The site on this cyanobacterial DUF3136 domain-containing protein poses a problem of mixed chemistry. Its largely helical surface sets methionine, leucine, alanine and valine among charged and polar side chains, so a binder has to cover nonpolar groups while leaving their neighbours access to water or a hydrogen-bonding partner. All structures and binding effects described here are computed, not measured in a laboratory.

Target sequence: MSVPSNQRPTADRSRDLPDLDEHYGSYCRAMRMLVREGKSLKTVQQTVCWQQLARLHDCRPARYQEPDALYLRLCREGGAAGGAAAKR

Starting design, a 91-residue minibinder: PSLKEELFSAYDKMVEEVEEKKDDGEEVFRILVLFLVAMVEKIKADPKVNVSDEELFEYQNRIFNAIVKYYDSGDTTVFDVIKEVINEIVQ

The predicted pose of the binder on its target:
């Protein structure tokens, strides 16, 4: 277990991945819930979950989905009979 | 009613709903997040409140982190955090 310095070395950010993943999951859960409630894109964009998702994407774009793309995917899930029908 | 009265009335209703649904973690998460969104909308709509977007973001973040702690572990500090934020914003 290497000791992090006062500047978190970039390689040591992998030690924090479970906490980042947990926070990412919570923001995604919040966005999904807001989409299900029918909140407008403008309302969703003004929430902390959108803004934090944007920051996470800027940090690791290959790991964290862009909030615009996530929003559109969640809208398709929420209204997509195809998603449920595809599973059946 | 003043903004402060509106926010605390909504807060009281939210607490009642959480108590009714407390065994359903997903429903409690939903109730808390919807309260946060409604609170922010009311604050932004009130011309008497002079809070910057940056300040409001930090208040939202503080509440959301407390919501997550409640969802993850039942840590009830979220309720105190929300009251503190309302009092700080609406002085």

The binder meets the site with its second and third helices. Each round makes one or more substitutions in the current lead, which is initially the starting design. Target residues are labelled as such, and all others belong to the binder.

## Round 1: E26P+L34Q+V37T+E41F

Along helix 2, E26 forms a salt bridge with target R29, L34 lies against target M33 and E37, V37 meets target L34, and E41 hydrogen-bonds to target T43. With these substitutions included, the binder is predicted to fall far short of the current lead. No reliable bound arrangement emerges. Added polarity at two nonpolar contacts may contribute, as may proline's restricted backbone.

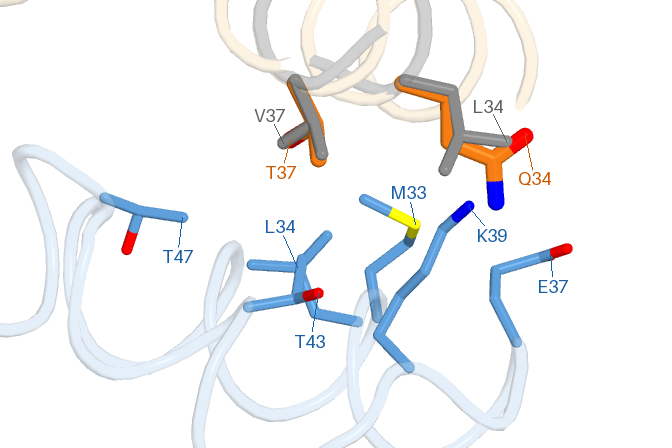
L34Q+V37T overlaid on the lead's pose near target M33, L34 and E37, with old side chains gray, new ones orange and target residues blue. The close-ups each come from a single predicted structure, whose polar contacts are dashed; the text counts only contacts that most of the models share.

## Round 2: F29Y+E41D+F57L+Q60L

F29 rests on target R29 and A30, E41 bonds to target T43, and F57 covers target V48, Q51 and Q52. Q60 touches target V48 and hydrogen-bonds to its backbone. These substitutions severely undermine the modelled interaction. Y29 loses target A30, D41 has no stable partner, L57 loses target Q52, and L60 only grazes target V48. Shorter reach and the missing glutamine amide are plausible causes.

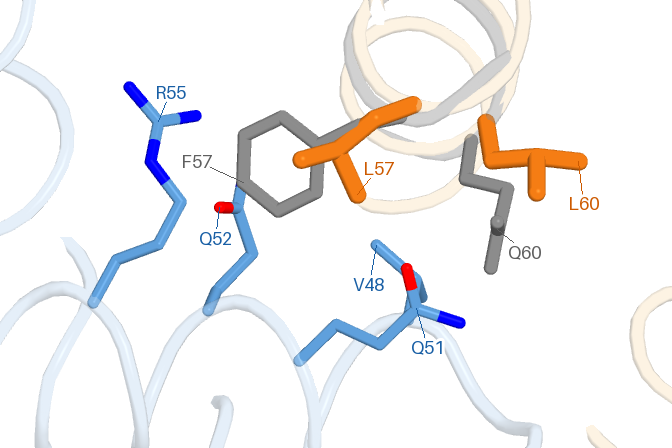
F57L+Q60L beside target V48, Q51 and Q52, with the earlier binder overlaid on the new pose.

## Round 3: V33T

V33, on helix 2, contacts target M33. V33T leaves the design about equally good in the prediction, and the current lead stays. Threonine keeps the same contact, probably because its branched shape resembles valine's despite a hydroxyl replacing a methyl group.

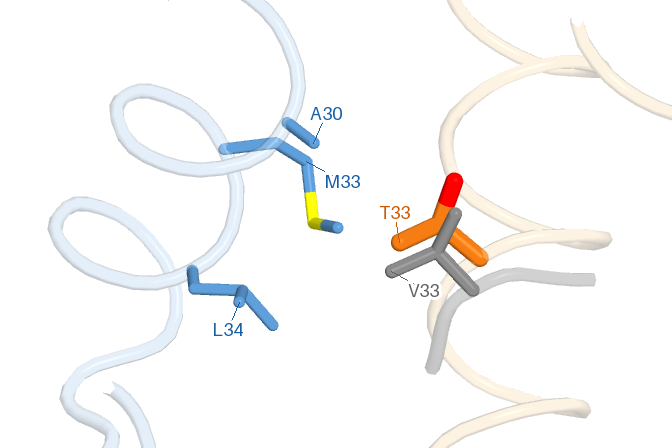
V33T near target A30, M33 and L34.

## Round 4: V37T+N61R+F64L+Y71D

V37 meets target L34, while N61 touches target V48 and hydrogen-bonds to target Q52. F64 sits among target S26, Y27, A30 and V48, and Y71 leans on target R29. This combination strongly disfavors predicted binding, and the binder's placement becomes uncertain. Removing two aromatic rings from helix 3 may cost much of its packing, although no substitution is tested separately.

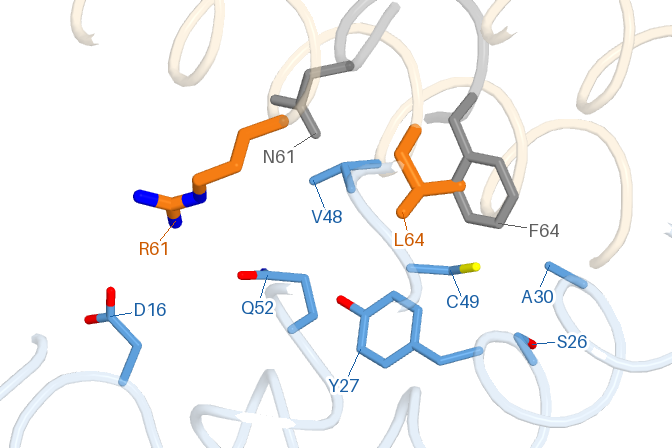
F64L+N61R near target Y27, A30, V48 and Q52.

## Round 5: F29Y+R30S+F57D+Y71M

F29 and Y71 both contact target R29, R30 lies along target M33 and pairs with target E37, and F57 covers target V48, Q51 and Q52. The expectation is that this set greatly weakens binding. The model offers no dependable contacts, but serine cannot preserve a salt bridge, and aspartate is probably a poor cover for a valine.

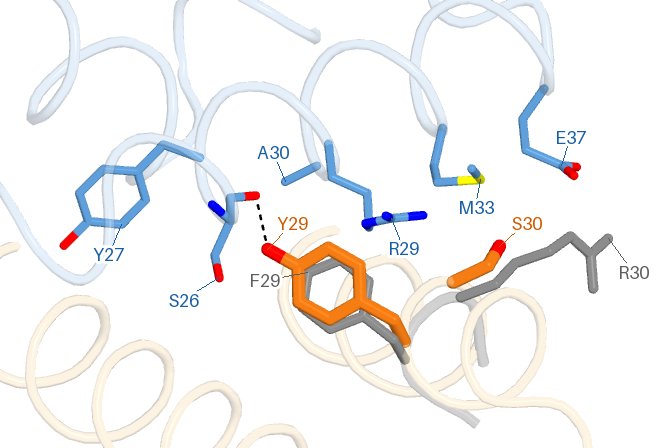
F29Y+R30S near target R29, A30, M33 and E37.

## Round 6: E26N

E26, early in helix 2, pairs with the positive charge of target R29. There is reason to expect that E26N makes binding neither appreciably stronger nor weaker, and it is not adopted. Asparagine finds no lasting contact. The salt bridge therefore seems to add little, as is common when water competes for surface charges.

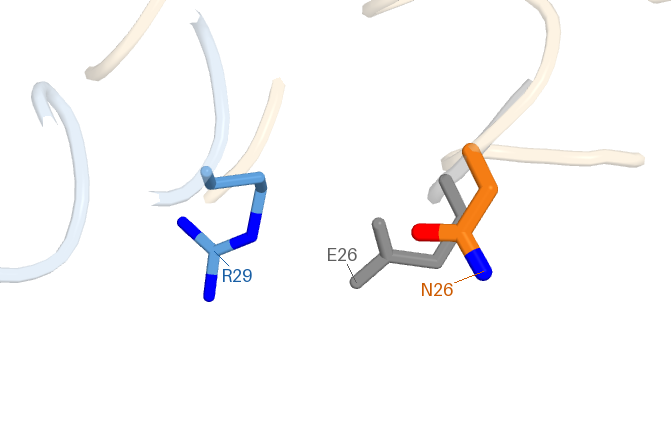
E26N beside target R29.

## Round 7: E26K+L34A+E41R+Y71K

E26 and Y71 engage target R29, L34 contacts target M33 and E37, and E41 bonds to target T43. As long as it carries this set, the binder is predicted to underperform the current lead by a wide margin. No clear binding mode results. The new positive charges may repel target R29 and K39, while alanine removes most of the leucine's packing surface.

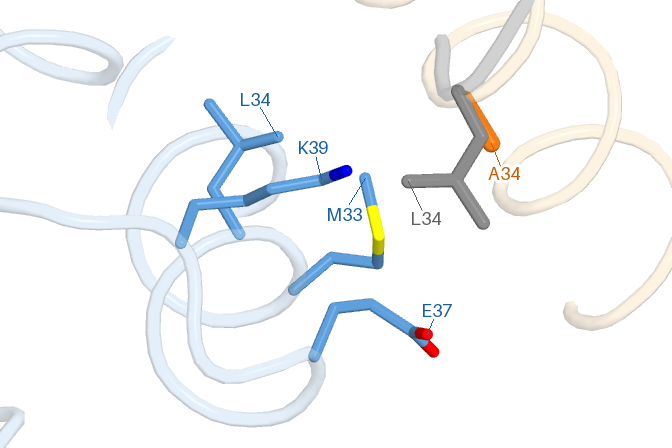
L34A overlaid on the lead's pose near target M33, L34 and E37.

## Round 8: E26D+L34K+Q60N+F64Y

E26 pairs with target R29, L34 meets target M33 and E37, Q60 bonds to the backbone of target V48, and F64 sits against target S26, Y27, A30 and V48. Owing to these substitutions, the computed interaction is badly undermined and its geometry unresolved. Even conservative changes could matter here, since asparagine shortens the amide's reach and tyrosine adds a hydroxyl to a packed ring. The charge at position 34 is another candidate.

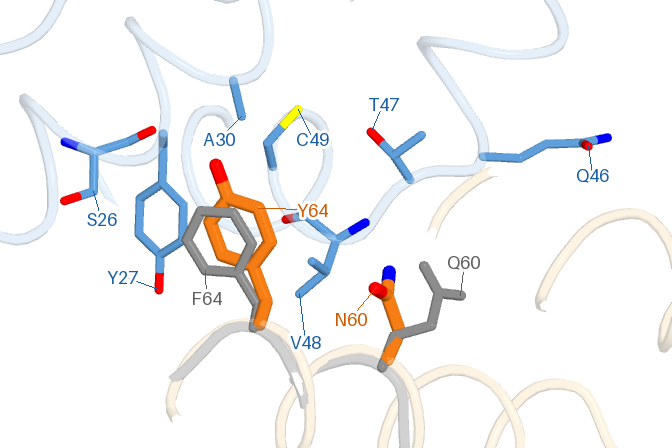
F64Y+Q60N overlaid on the lead's pose near target S26, Y27 and V48.

## Round 9: R30H+L34R+N65I+D72Y

R30 and L34 both engage target M33 and E37. On helix 3, N65 brushes target H23 and Y27, and D72 lies near the like charge of target E22. The substitutions leave a much weaker predicted binder, with no trustworthy placement. Any relief of repulsion at position 72 is perhaps outweighed by losing the R30 salt bridge and the nonpolar leucine.

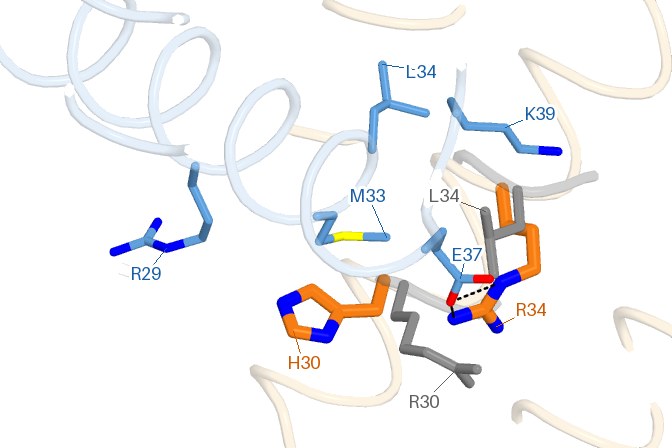
L34R+R30H near target M33, L34 and E37.

## Round 10: R30Q+F57Q+Q60H+Y71E

R30 pairs with target E37, F57 and Q60 both meet target V48, and Y71 rests against target R29. Together these interface substitutions heavily disfavor binding in the model, which settles on no convincing complex. Exchanging aromatic faces for flexible polar chains while neutralizing the arginine probably removes support from both helices.

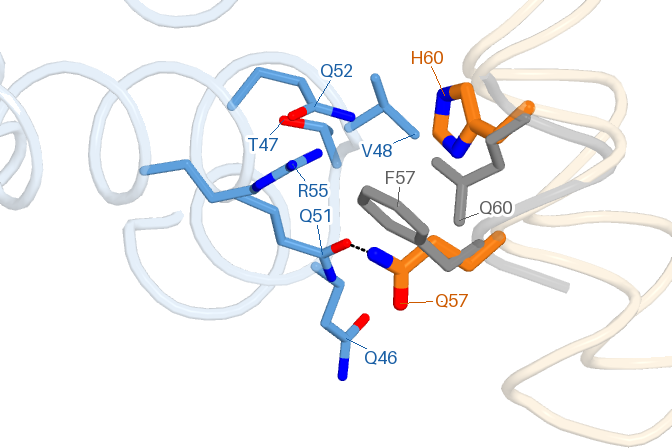
F57Q+Q60H near target T47, V48, Q51 and Q52.

## Round 11: L34F

Binder L34 lies against target M33 and E37. The computed estimate is that L34F weakens binding, so the starting design remains the current lead. The ring keeps both contacts and also reaches target L34. F29 gains target M33, while V33 shifts from target M33 to target A30. The contacts alone do not explain the decline, though the extra bulk may seat helix 2 less comfortably.

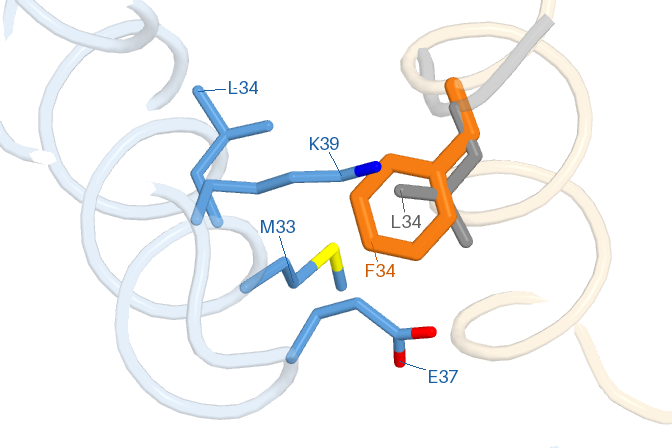
L34F beside target M33, L34, E37 and K39.

## Round 12: V37A

V37, on helix 2, presses against target L34. There is reason to expect that V37A makes binding stronger, and this variant becomes the current lead. Alanine only skims target L34, T43 and T47, but its neighbours rearrange. F29 gains target S26, V33 gains target A30 and L34, and binder V33 and L34 both leave target M33. A smaller side chain may let the helix settle more favorably, and alanine's greater helix propensity could also help.

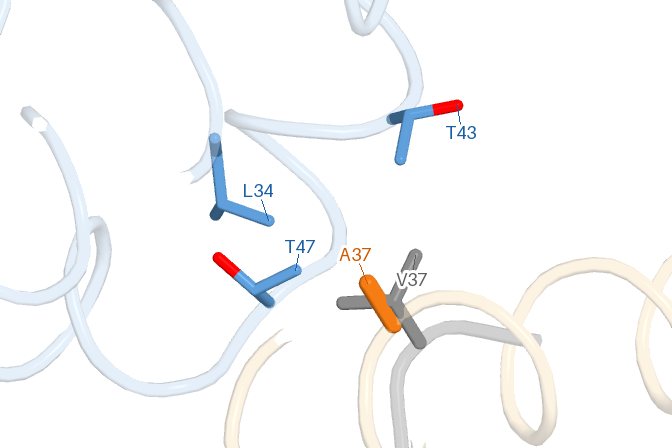
V37A beside target L34, T43 and T47.

## Round 13: E19R+E58S+D72P+S73E

E19 is on helix 1 and the other three are on helix 3. None holds a steady target contact in the current lead. With this set included, the binder is predicted to outbind that lead, and all four are carried forward alongside V37A.

The new residues likewise make no lasting contact. Elsewhere, F29 gains target M33, V40 gains target Q46, and F57 gains target R55. Target R29 loses its salt bridge with E26 and its packing with Y71, though the tyrosine hydrogen-bonds to it. An indirect effect on helix shape or overall charge is plausible, but no single substitution can be credited.

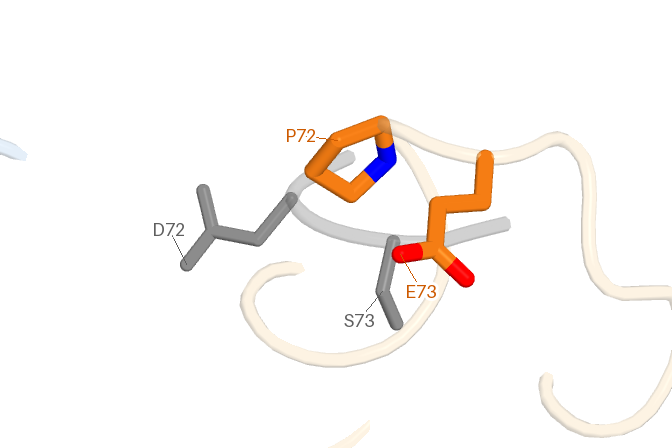
D72P+S73E with the earlier binder overlaid on the new pose and no target residue close enough to be drawn.

## Round 14: V40I+F57V+N61I+Y71E

V40 contacts target Q46, and F57 spans target V48, Q51, Q52 and R55. N61 and Y71 hydrogen-bond to target Q52 and R29, respectively. Due to these substitutions, the predicted interaction is undermined. I40 and V57 make only glancing contacts, I61 touches target Q52 without the hydrogen bond, and E71 has no stable partner. E41 also loses a salt bridge with target K39. The decline likely reflects some combination of thinner packing and lost polar bonds.

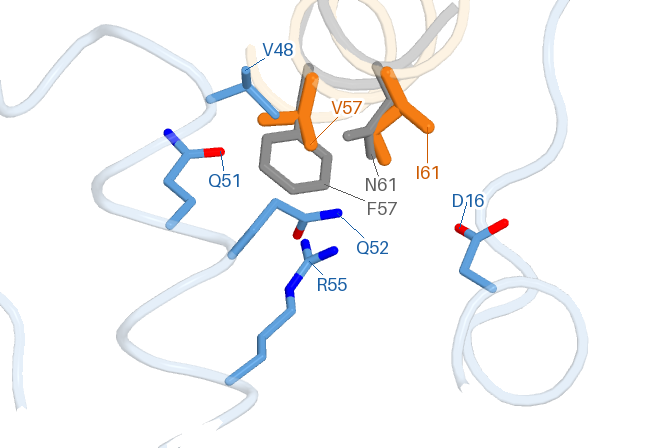
F57V+N61I near target V48, Q51, Q52 and R55, with the earlier binder overlaid on the new pose.

## Round 15: F29I+V33A+Q60V+N61F

F29 and V33 together cover target R29, A30, M33 and L34. Q60 bonds to the backbone of target Q46 and V48, and N61 to target Q52. This set leaves a far weaker binder in the prediction, without a well-defined bound position. Valine and phenylalanine cannot replace the amide hydrogen bonds, and the smaller helix 2 residues may leave gaps.

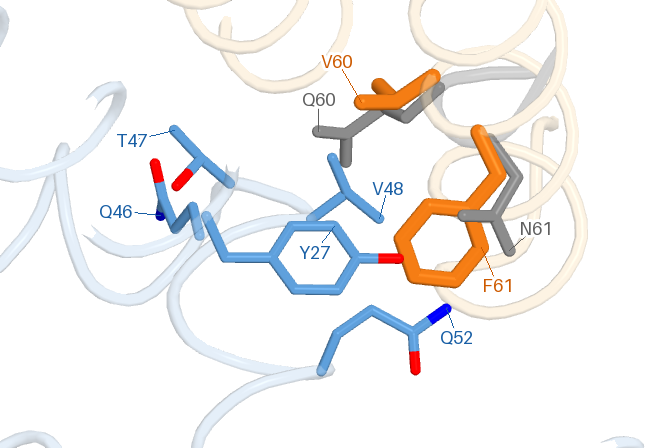
N61F+Q60V overlaid on the lead's pose near target Q46, V48 and Q52.

## Round 16: F64Y

F64, on helix 3, nestles among target S26, Y27, A30 and V48. Adding a hydroxyl in this part of the interface disfavors predicted binding. Tyrosine hydrogen-bonds to target S26 and to the backbone of target S26 and Y27. It keeps most of the packing but loses target A30. The new bonds may not repay the cost of stripping water from the hydroxyl and shifting the ring.

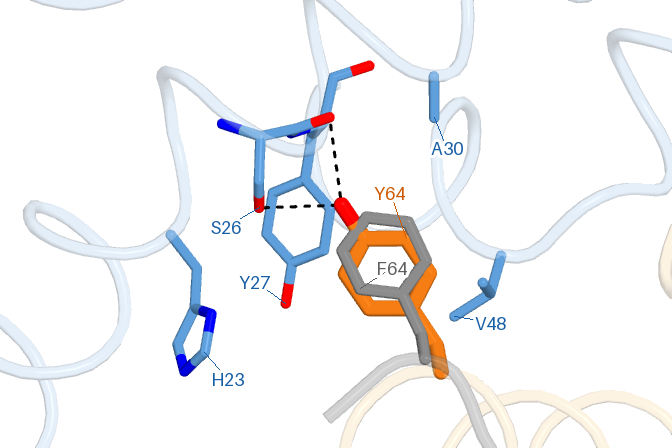
F64Y among target S26, Y27, A30 and V48.

## Round 17: R30H+A37F+V40Q+V68H

R30 engages target M33 and E37, A37 lightly brushes target L34, T43 and T47, V40 meets target Q46, and V68 meets target H23. The expectation is that these substitutions sharply weaken binding.

F37 presses on target L34 and T47, Q40 bonds to the backbone of target Q46, and H68 contacts target E22 and H23 while bonding to target S26. E26 regains its salt bridge, but H30 lacks the one to target E37. V33 loses target L34, and E41 loses target T43. Bulk at position 37 may displace these neighbours, which would fit the benefit of alanine, although its role is not isolated here.

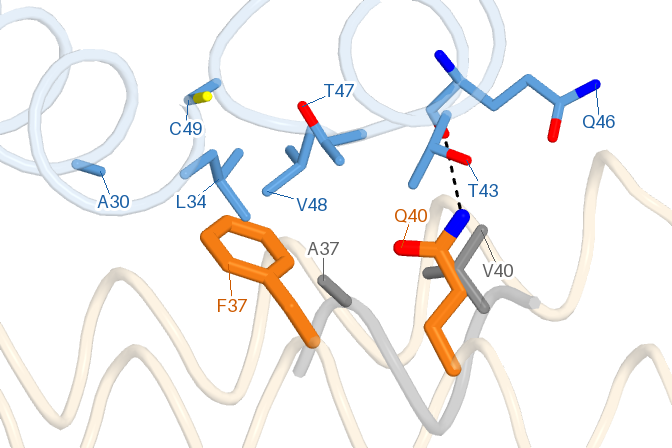
A37F+V40Q near target L34, T43, Q46 and T47.

## Round 18: V33D+F57Y+Q60M+Y71I

V33 sits on target A30 and L34, F57 and Q60 engage target V48 and its surroundings, and Y71 bonds to target R29. There is reason to expect far weaker binding from this set. The model cannot place the binder reliably. Aspartate would bring a charge onto a nonpolar patch and methionine cannot reproduce glutamine's bonds to the target backbone, so either could contribute.

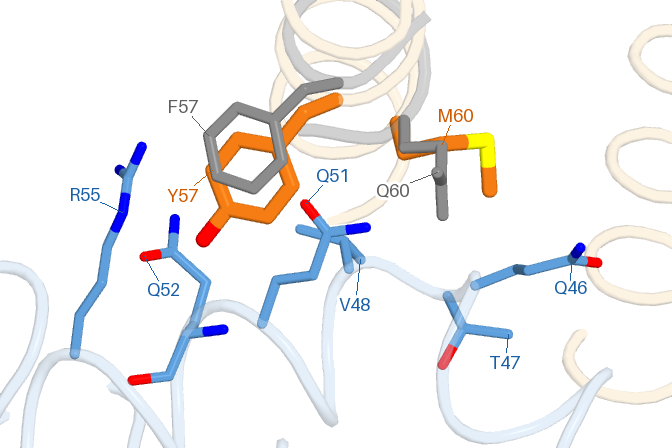
F57Y+Q60M overlaid on the lead's pose near target Q46, V48, Q52 and R55.

## Round 19: R30Y+A37H+E41L+F64Y

R30 and E41 form salt bridges with target E37 and K39, respectively. A37 skims target L34, T43 and T47, and F64 sits among target S26, Y27, A30 and V48. With these substitutions, the binder is predicted to trail the current lead badly, and its contacts are uncertain. Likely liabilities include the removal of both charges, crowding at position 37, and a tyrosine that is already unfavorable alone.

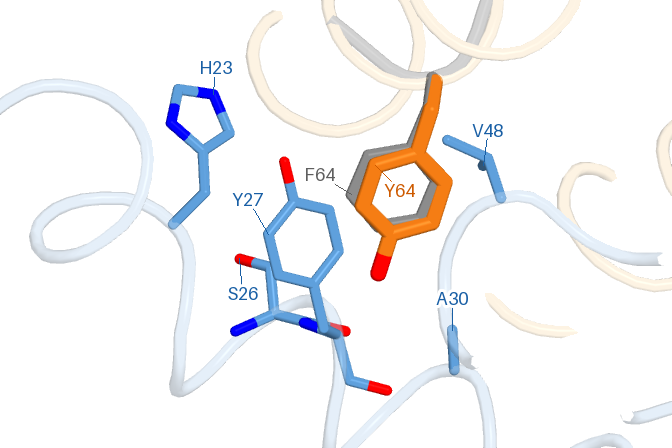
F64Y overlaid on the lead's pose near target S26, Y27, A30 and V48.

## What the predictions favor

The best design carries E19R+V37A+E58S+D72P+S73E. Its interface is modelled with confidence, and it is predicted to bind far better than the starting design.

Final sequence: PSLKEELFSAYDKMVEEVREKKDDGEEVFRILVLFLAAMVEKIKADPKVNVSDEELFSYQNRIFNAIVKYYPEGDTTVFDVIKEVINEIVQ

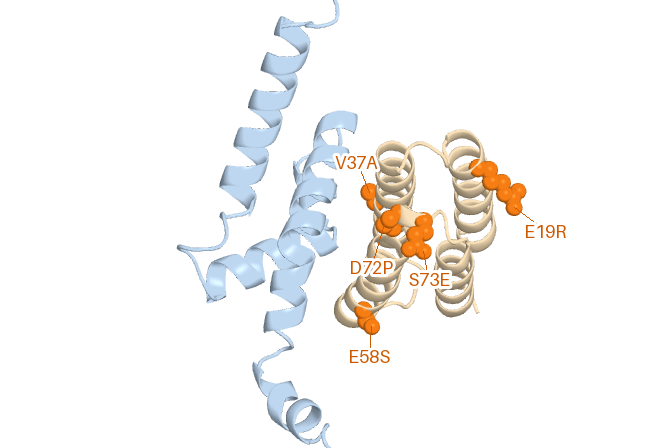
The final complex, with the target pale blue, the binder pale orange and side chains that differ from the start as orange spheres.

On helix 2, the predictions favor F29 and a compact residue at position 33 over the nonpolar patch of target A30, M33 and L34. Leucine is preferred to phenylalanine at position 34, and alanine to valine at 37. Beside this patch, positive R30 and negative E41 complement target E37 and K39, whereas the E26 salt bridge appears dispensable.

On helix 3, they favor phenylalanines at 57 and 64 around target V48, with amides at 60 and 61 bonding to the target backbone and target Q52, and Y71 reaching target R29. The preference for F64 over tyrosine is tested alone. Support for F29, R30, E41, F57, Q60, N61 and Y71 rests on modelled contacts and combined substitutions, and the four retained changes outside the contact surface are favored only as a group.

The predictions argue against added bulk at 34 or 37, a hydroxyl on the ring at 64, and replacing several contact residues at once. They favor a close fit that preserves the aromatic packing and amide bonds, even over variants that make additional contacts.